# Mutating a nanobody against a DUF2097 domain-containing protein from Methanobacteriales

Target sequence: MVKEIKMSAEEAIEYVRENVQIRDILEISYNRIFAPGEVLNIISEDEETGEGLRVSLQLNGEILNQVVDVDFKEIKDDLLELRHIKDGKITIVEVYD

Starting nanobody, numbered sequentially along the chain: QVQLQESGGGLVMTGGSLRLSCAVSGRTDNLYVIAWFRQAPGKEREFVSGMTWDGGVKYSADSVKDRFTISRDKTKNTVYLQMNSLKPEDTAVYYCAAGLSPYFFTNNNEEYIDYWGQGTQVTVSS

Computed backbone of the complex, before any changes:
């Protein structure tokens, strides 16, 4: 089942916080970067360090077999789309400017 | 057009910590990635840790990912490598490196690096 939603960047970050879990597939498009992967960790915002909501992804792209850390606070202004895949359900979050 | 100057190297005991700095100057508006590489005597230069210039994506080689952290001071053009729990095998010349290409994520390859610093020696003793 595929569900498509348009929302603001702030709402998209809240979607990740509330709906994305370890082992889900999350595909992040921001600027010219596409980061598709399996979620390994989700770390809440840290007011002391100023870090945003962070996700560790095991990338599943063809060339890169790498774990990366994505900070949603840093990418917020350039975020274009999230794809969230869990239990055969696909949610496509399209970020409007 | 970009100049990179490393500092902060030195001698440190096993288990110790050290923070490297890389001052980035020149035309930085085209930078896409910044990274640290290292070269031990008799070995090929290897990737250590990298990040997008905007700070959105970071990653490190498996051998250091729980011990080393790359960061950038957003008010300055200064990049840091915080090195904790240092081991003798971390002994090397450490290089700051910068690239203009978004393909940094595709292979951690020196091929995508456009600018190199001079290097700073880190020596970890028993």
């Amino acid at each position: 089942m595929v569900k498509e939603i348009k929302m603001s960047a702030e709402e998209a970050i809240e979607y990740v916080r509330e709906n994305v879990q370890i082992r889900d597939i999350l595909e992040i498009s921001y600027n010219r970067i596409f980061a598709p992967g399996e979620v390994l960790n989700i770390i809440s915002e840290d007011e002391e360090t100023g870090e945003g909501l962070r996700v560790s992804l095991q990338l599943n792209g063809e060339i890169l077999n790498q774990v990366v850390d994505v900070d949603f606070k840093e990418i917020k202004d350039d975020l274009l789309e999230l794809r969230h895949i869990k239990d055969g359900k696909i949610t496509i979050v399209e970020v409007y400017d | 057009q970009v100049q990179l100057q490393e500092s902060g190297g030195g001698l440190v005991m096993t288990g110790g910590s050290l923070r490297l700095s890389c001052a980035v100057s020149g035309r930085t508006d085209n930078l896409y990635v910044i990274a640290w590489f290292r070269q031990a005597p008799g070995k090929e230069r290897e990737f250590v840790s990298g990040m997008t210039w905007d700070g959105g994506v970071k990653y490190s080689a498996d051998s250091v990912k729980d011990r080393f952290t790359i960061s950038r001071d957003k008010t300055k053009n200064t990049v840091y490598l915080q090195m904790n729990s240092l081991k003798p095998e971390d002994t090397a010349v450490y290089y700051c490196a910068a690239g203009l290409s978004p393909y940094f994520f595709t292979n951690n390859n020196e091929e995508y690096i456009d600018y190199w610093g001079q290097g700073t020696q880190v020596t970890v003793s028993s």

All structures here are computed, and every verdict on binding is a prediction rather than a measurement.

## G56A and V57P

If we swap in G56A and V57P, does the binder hold the target any differently? Yes, its predicted hold is far weaker.

In the starting design, our baseline, CDR2 residue Gly56 forms a backbone-to-backbone hydrogen bond with target Asp71, and Val57 packs against target Tyr30 and Val68. The variant has no reliable pose. Either mutation could distort this stretch of backbone, and neither is kept.

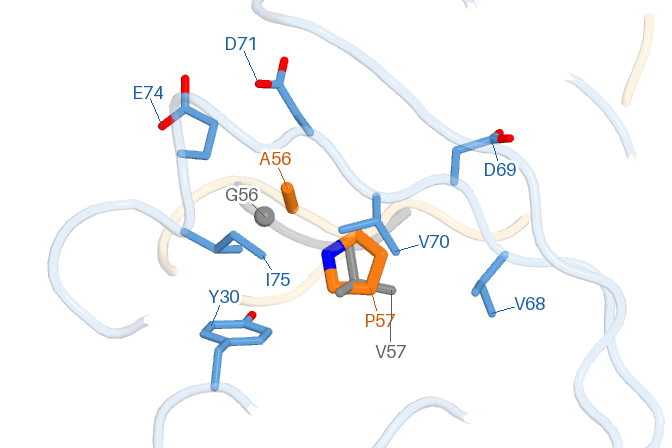
V57P and G56A overlaid on the baseline pose near target Tyr30, Val68 and Asp71, with old side chains gray, new ones orange and target residues blue. Here and below, any dashes link polar atoms that lie close in one sampled model; the text follows the consensus of the predictions, so the two can differ.

## D54H and Y59R

Do D54H and Y59R compromise recognition of the target? Yes, predicted recognition suffers badly.

In CDR2, Asp54 sits near the like-charged target Asp78, while Tyr59 rests against target Gln66 and Val68. No dependable pose emerges for the variant. Losing the aromatic packing may outweigh any relief from repulsion, but the two effects cannot be separated.

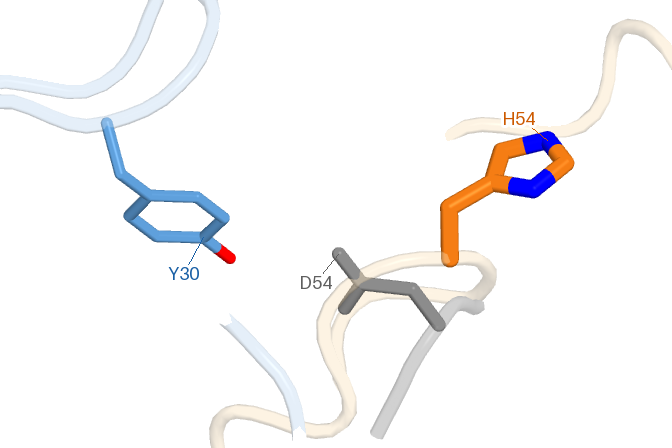
D54H overlaid on the baseline pose, with target Tyr30.

## G56A and K58E

Is binding lower or higher after G56A and K58E? Much lower, by prediction.

Binder Gly56 and Lys58 pair their backbones with Asp71 and Asp69 on a target strand. The variant finds no convincing placement. Alanine may crowd that pairing, and glutamate would bring negative charge to an acidic surface.

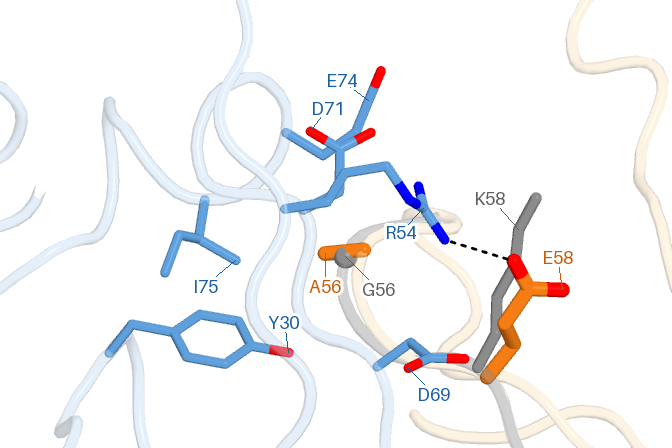
G56A and K58E with target Asp69, Asp71 and Glu74.

## K58Y and F105G

Is binding lost with K58Y and F105G? No, the prediction is a gain, and this pair enters the baseline.

Tyr58 keeps the backbone bond to target Asp69, and also packs against and hydrogen-bonds to Glu74 on a target helix. In CDR3, Phe105 lay against target Ile33, whereas Gly105 only grazes target Asn65 and Gln66.

Elsewhere, binder Asp54 leaves target Asp78 for a hydrogen bond to target Asn31 and a salt bridge with target Arg32, which also bonds to binder Leu31's backbone. Binder Lys74 loses its salt bridge to target Glu74, and binder Asn108 its bond to target Gln66. Tyrosine's added contacts plausibly help, though this step cannot apportion credit.

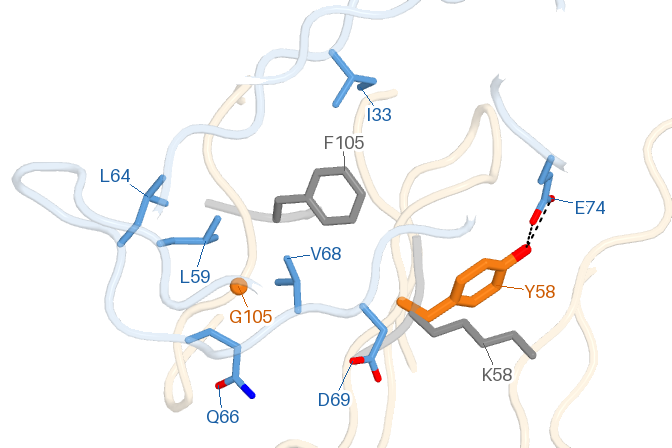
K58Y and F105G with target Ile33, Gln66, Asp69 and Glu74.

## G56Y and Y58K

Do G56Y and Y58K make the binder stickier? No, it is modelled as far less sticky.

In the baseline, binder Gly56 and Tyr58 both engage target Glu74 as well as the target strand. Adding a ring at 56 while removing one at 58 leaves no trustworthy pose, perhaps through both crowding and lost packing.

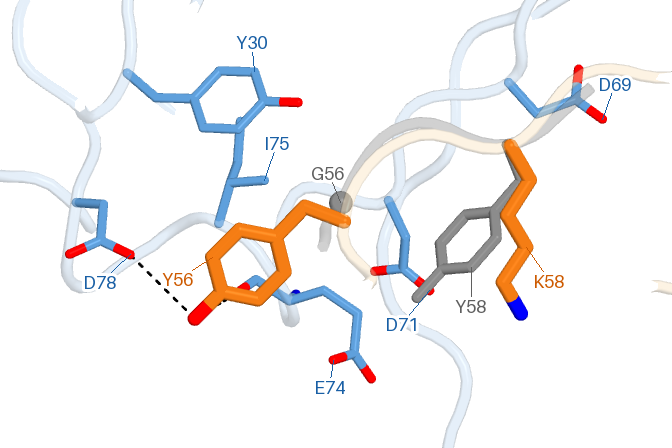
G56Y and Y58K with target Asp69, Asp71 and Glu74.

## V57I

Is V57I a help, a hindrance or neither? A predicted help, and it joins the baseline.

Binder Val57 packs against target Tyr30 and Val68. Isoleucine keeps both contacts and also reaches target Val70. Its extra carbon probably fills this hydrophobic patch better, while retaining the branched shape that suits an extended backbone.

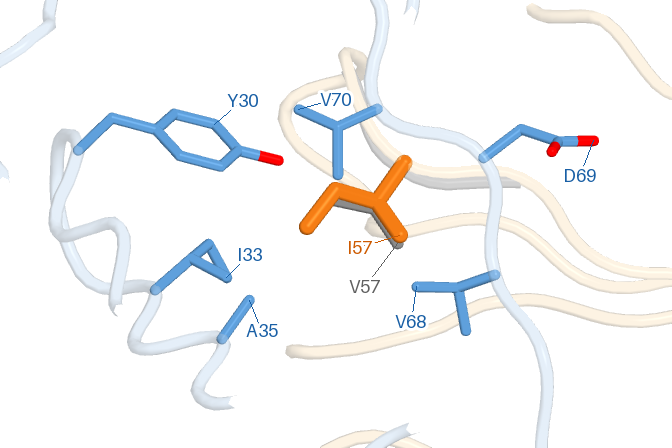
V57I with target Tyr30, Val68 and Val70.

## D54Q and I57T

With D54Q and I57T swapped in, does the binder's hold change? Yes, the computed hold weakens sharply.

Gln54 gives up the salt bridge to target Arg32 and only brushes target Asn31. Thr57 still packs on target Val68 but loses Val70, and hydrogen-bonds to target Tyr30 instead of packing against it. Binder Thr52 and Gly55 lose their own bonds to that tyrosine. A polar side chain seems ill suited to this patch, although D54Q may contribute.

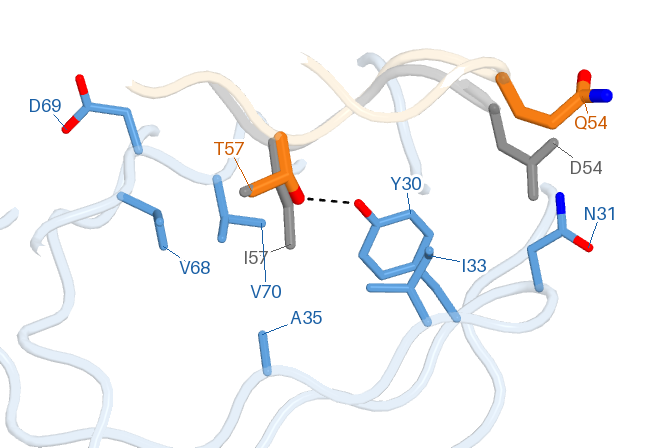
I57T and D54Q with target Tyr30, Asn31, Val68 and Val70.

## D29Y and T52A

Do D29Y and T52A compromise recognition? No, predicted recognition is about the same, and the baseline stands.

In CDR1, Asp29 hardly meets target Arg32, while Tyr29 gains a backbone hydrogen bond to it. In CDR2, Ala52 loses threonine's bond to target Tyr30 and its packing on target Ile33. Binder Ile57 also slips off target Val70. Gain and losses may cancel, or each may matter little.

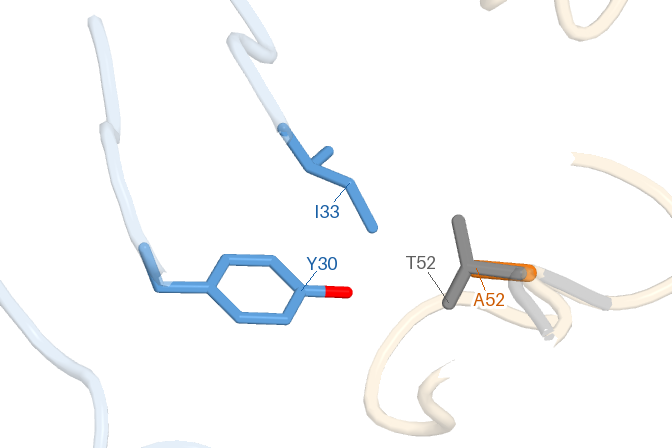
T52A with target Tyr30 and Ile33.

## G55N

Is binding lower or higher after G55N? It is predicted to be far lower.

The backbone of binder Gly55 hydrogen-bonds to target Tyr30. With asparagine, the complex cannot be placed with confidence. This part of CDR2 may need glycine's flexibility or its lack of a side chain.

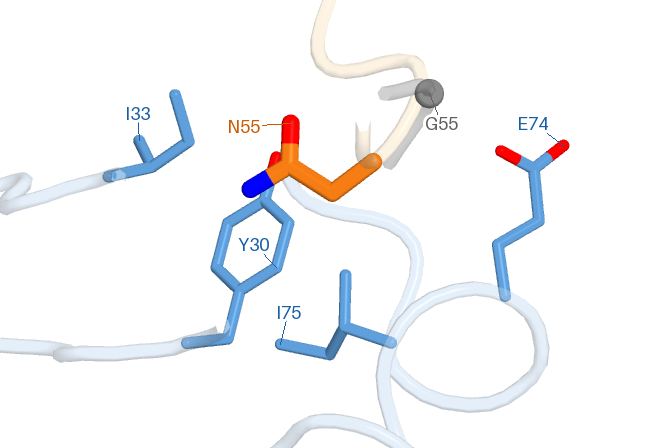
G55N overlaid on the baseline pose, with target Tyr30, Ile33, Glu74 and Ile75.

## W53Y

Is binding lost with W53Y? No, predicted binding is preserved, and the baseline stays as it is.

Trp53 in CDR2 only skims target Arg32, and Tyr53 makes no lasting contact. Exchanging aromatic rings at the fringe of the interface apparently costs little.

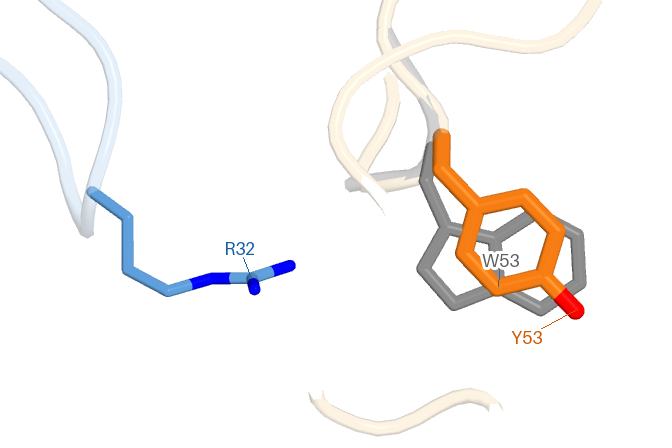
W53Y with target Arg32.

## N30D and D54G

Do N30D and D54G make the binder stickier? Yes, it is predicted to be stickier, and both enter the baseline.

Binder Asn30, in CDR1, has only a glancing contact with target Arg32. Binder Asp54 bonds to target Asn31 and forms a salt bridge with that arginine. Neither replacement touches the target consistently, so the contacts do not explain the gain. Glycine might relax CDR2, but neither mutation is tested alone.

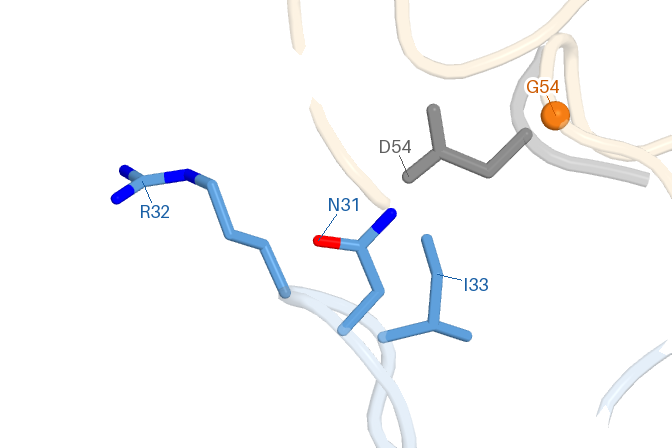
D54G with target Asn31, Arg32 and Ile33.

## Y58E

What is the verdict on Y58E: help, hindrance or neither? A major hindrance, as computed.

Glu58 retains the backbone bond to target Asp69 but puts a like charge beside it. Tyrosine's packing and hydrogen bond with target Glu74 vanish, as does binder Gly56's bond to that residue. Binder Lys74 regains its salt bridge to target Glu74, apparently too little to offset the lost contacts and repulsion.

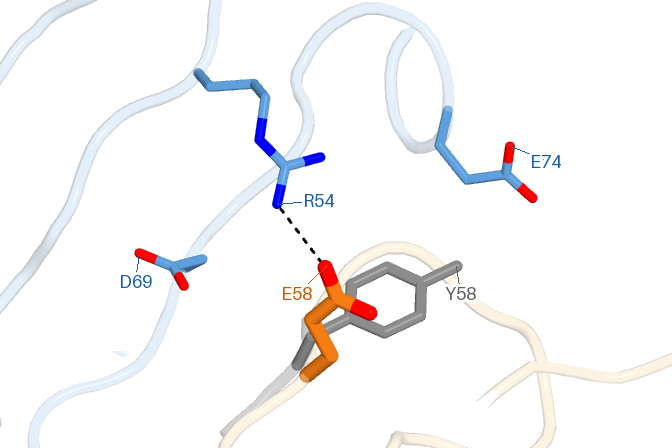
Y58E with target Arg54, Asp69 and Glu74.

## Y58R and F104L

If we swap in Y58R and F104L, is the target held any differently? Yes, the predicted hold is weaker.

Arg58 keeps the backbone pairing with target Asp69 and trades tyrosine's contacts with target Glu74 for a salt bridge. In CDR3, Phe104 packs against target Ile33, Leu59 and Val68, but the smaller Leu104 reaches only Leu59. Reduced packing at either position could account for the decline.

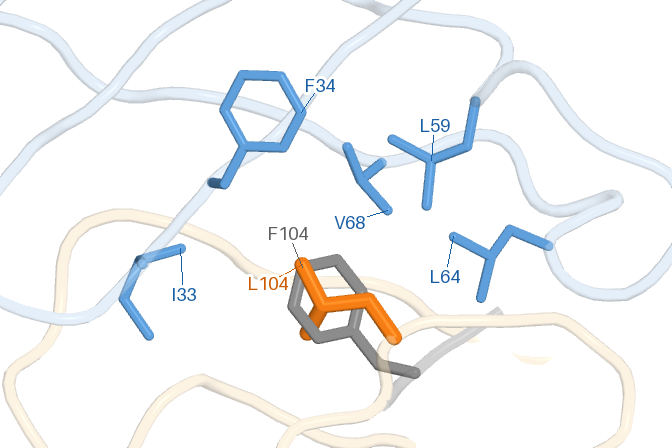
F104L with target Ile33, Leu59 and Val68.

## Y58K

Does Y58K compromise recognition? Yes, severely, according to the prediction.

Binder Lys58 keeps the backbone bond to target Asp69 but, despite its positive charge, does not engage target Glu74. This lone reversion supports a role for Tyr58 in the earlier gain, and suggests that its ring and hydroxyl matter more than an opposite charge.

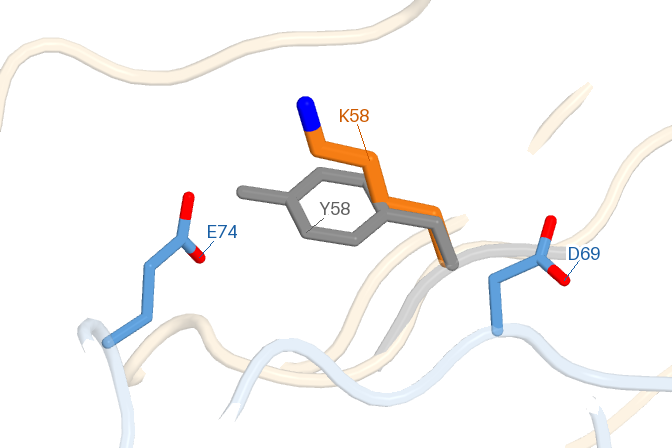
Y58K with target Asp69 and Glu74.

## G56F

Is binding lower or higher after G56F? Far lower, in the model.

Binder Gly56 uses its backbone to bond with target Asp71 and Glu74. Phenylalanine yields no reliable pose, plausibly because so close an approach leaves no room for a ring.

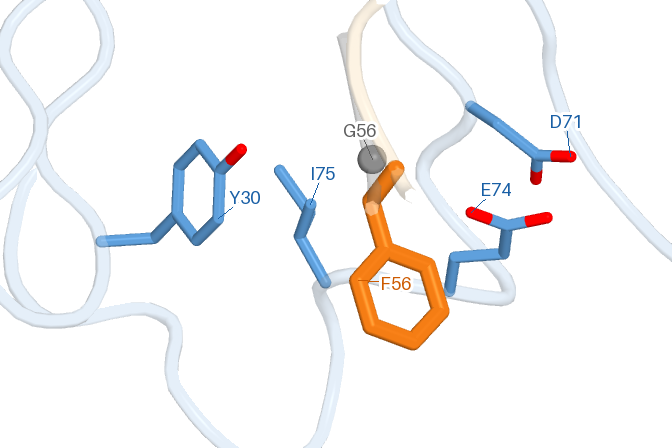
G56F overlaid on the baseline pose, with target Tyr30, Asp71, Glu74 and Ile75.

## G56S

Is binding lost with G56S? Yes, predicted binding falls steeply.

Even serine leaves no credible pose in which to keep binder Gly56's bonds to target Asp71 and Glu74. Every replacement tried here, alone or paired, has this result, suggesting a need for glycine's minimal size or unusual backbone angles.

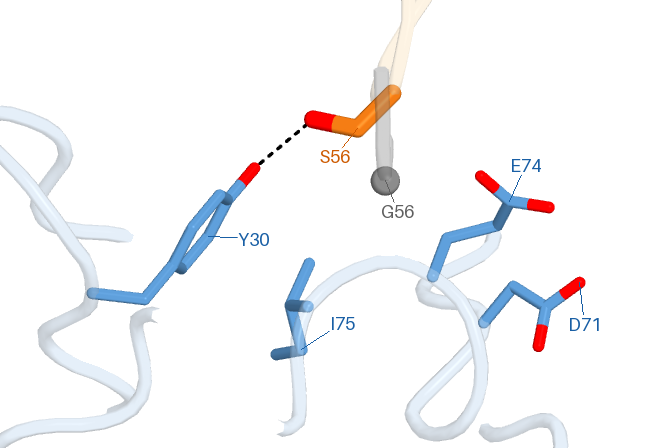
G56S with target Tyr30, Asp71, Glu74 and Ile75.

## What this target wants from a binder

The best design carries N30D, D54G, V57I, K58Y and F105G. It has a confidently modelled interface and is predicted to bind far better than the start.

Its sequence: QVQLQESGGGLVMTGGSLRLSCAVSGRTDDLYVIAWFRQAPGKEREFVSGMTWGGGIYYSADSVKDRFTISRDKTKNTVYLQMNSLKPEDTAVYYCAAGLSPYFGTNNNEEYIDYWGQGTQVTVSS

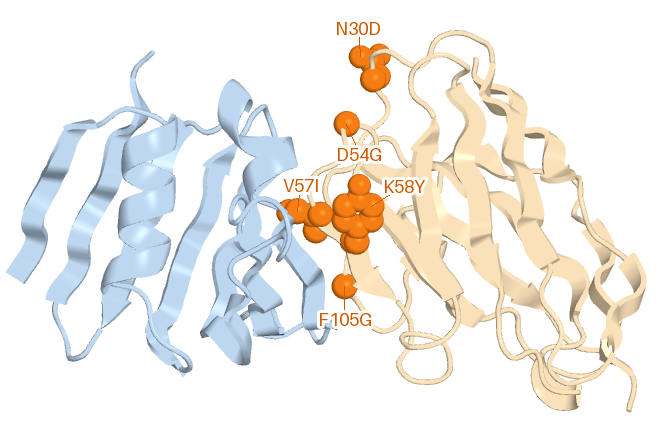
The final complex, with the target pale blue, the binder pale orange and side chains that differ from the start as orange spheres.

The predictions favor a CDR2 that pairs backbone to backbone with target Asp69 and Asp71. They favor glycine at binder positions 55 and 56, a branched hydrophobic isoleucine at 57 against target Tyr30, Val68 and Val70, and tyrosine at 58 against target Glu74.

Around this core, binder Phe104 covers target Ile33, Leu59 and Val68, and binder Tyr59 packs on target Gln66 and Val68. Aromatic side chains look preferable at both, though each is only changed as part of a pair. Binder Tyr32, Thr52, Ser60 and Thr106 add further contacts. Position 53 tolerates another aromatic, and a salt bridge from 54 appears dispensable.

The predictions argue against adding side chains at binder positions 55 or 56 and against either charge at 58. Less certainly, they also disfavor proline or a polar residue at 57 and a smaller side chain at 104.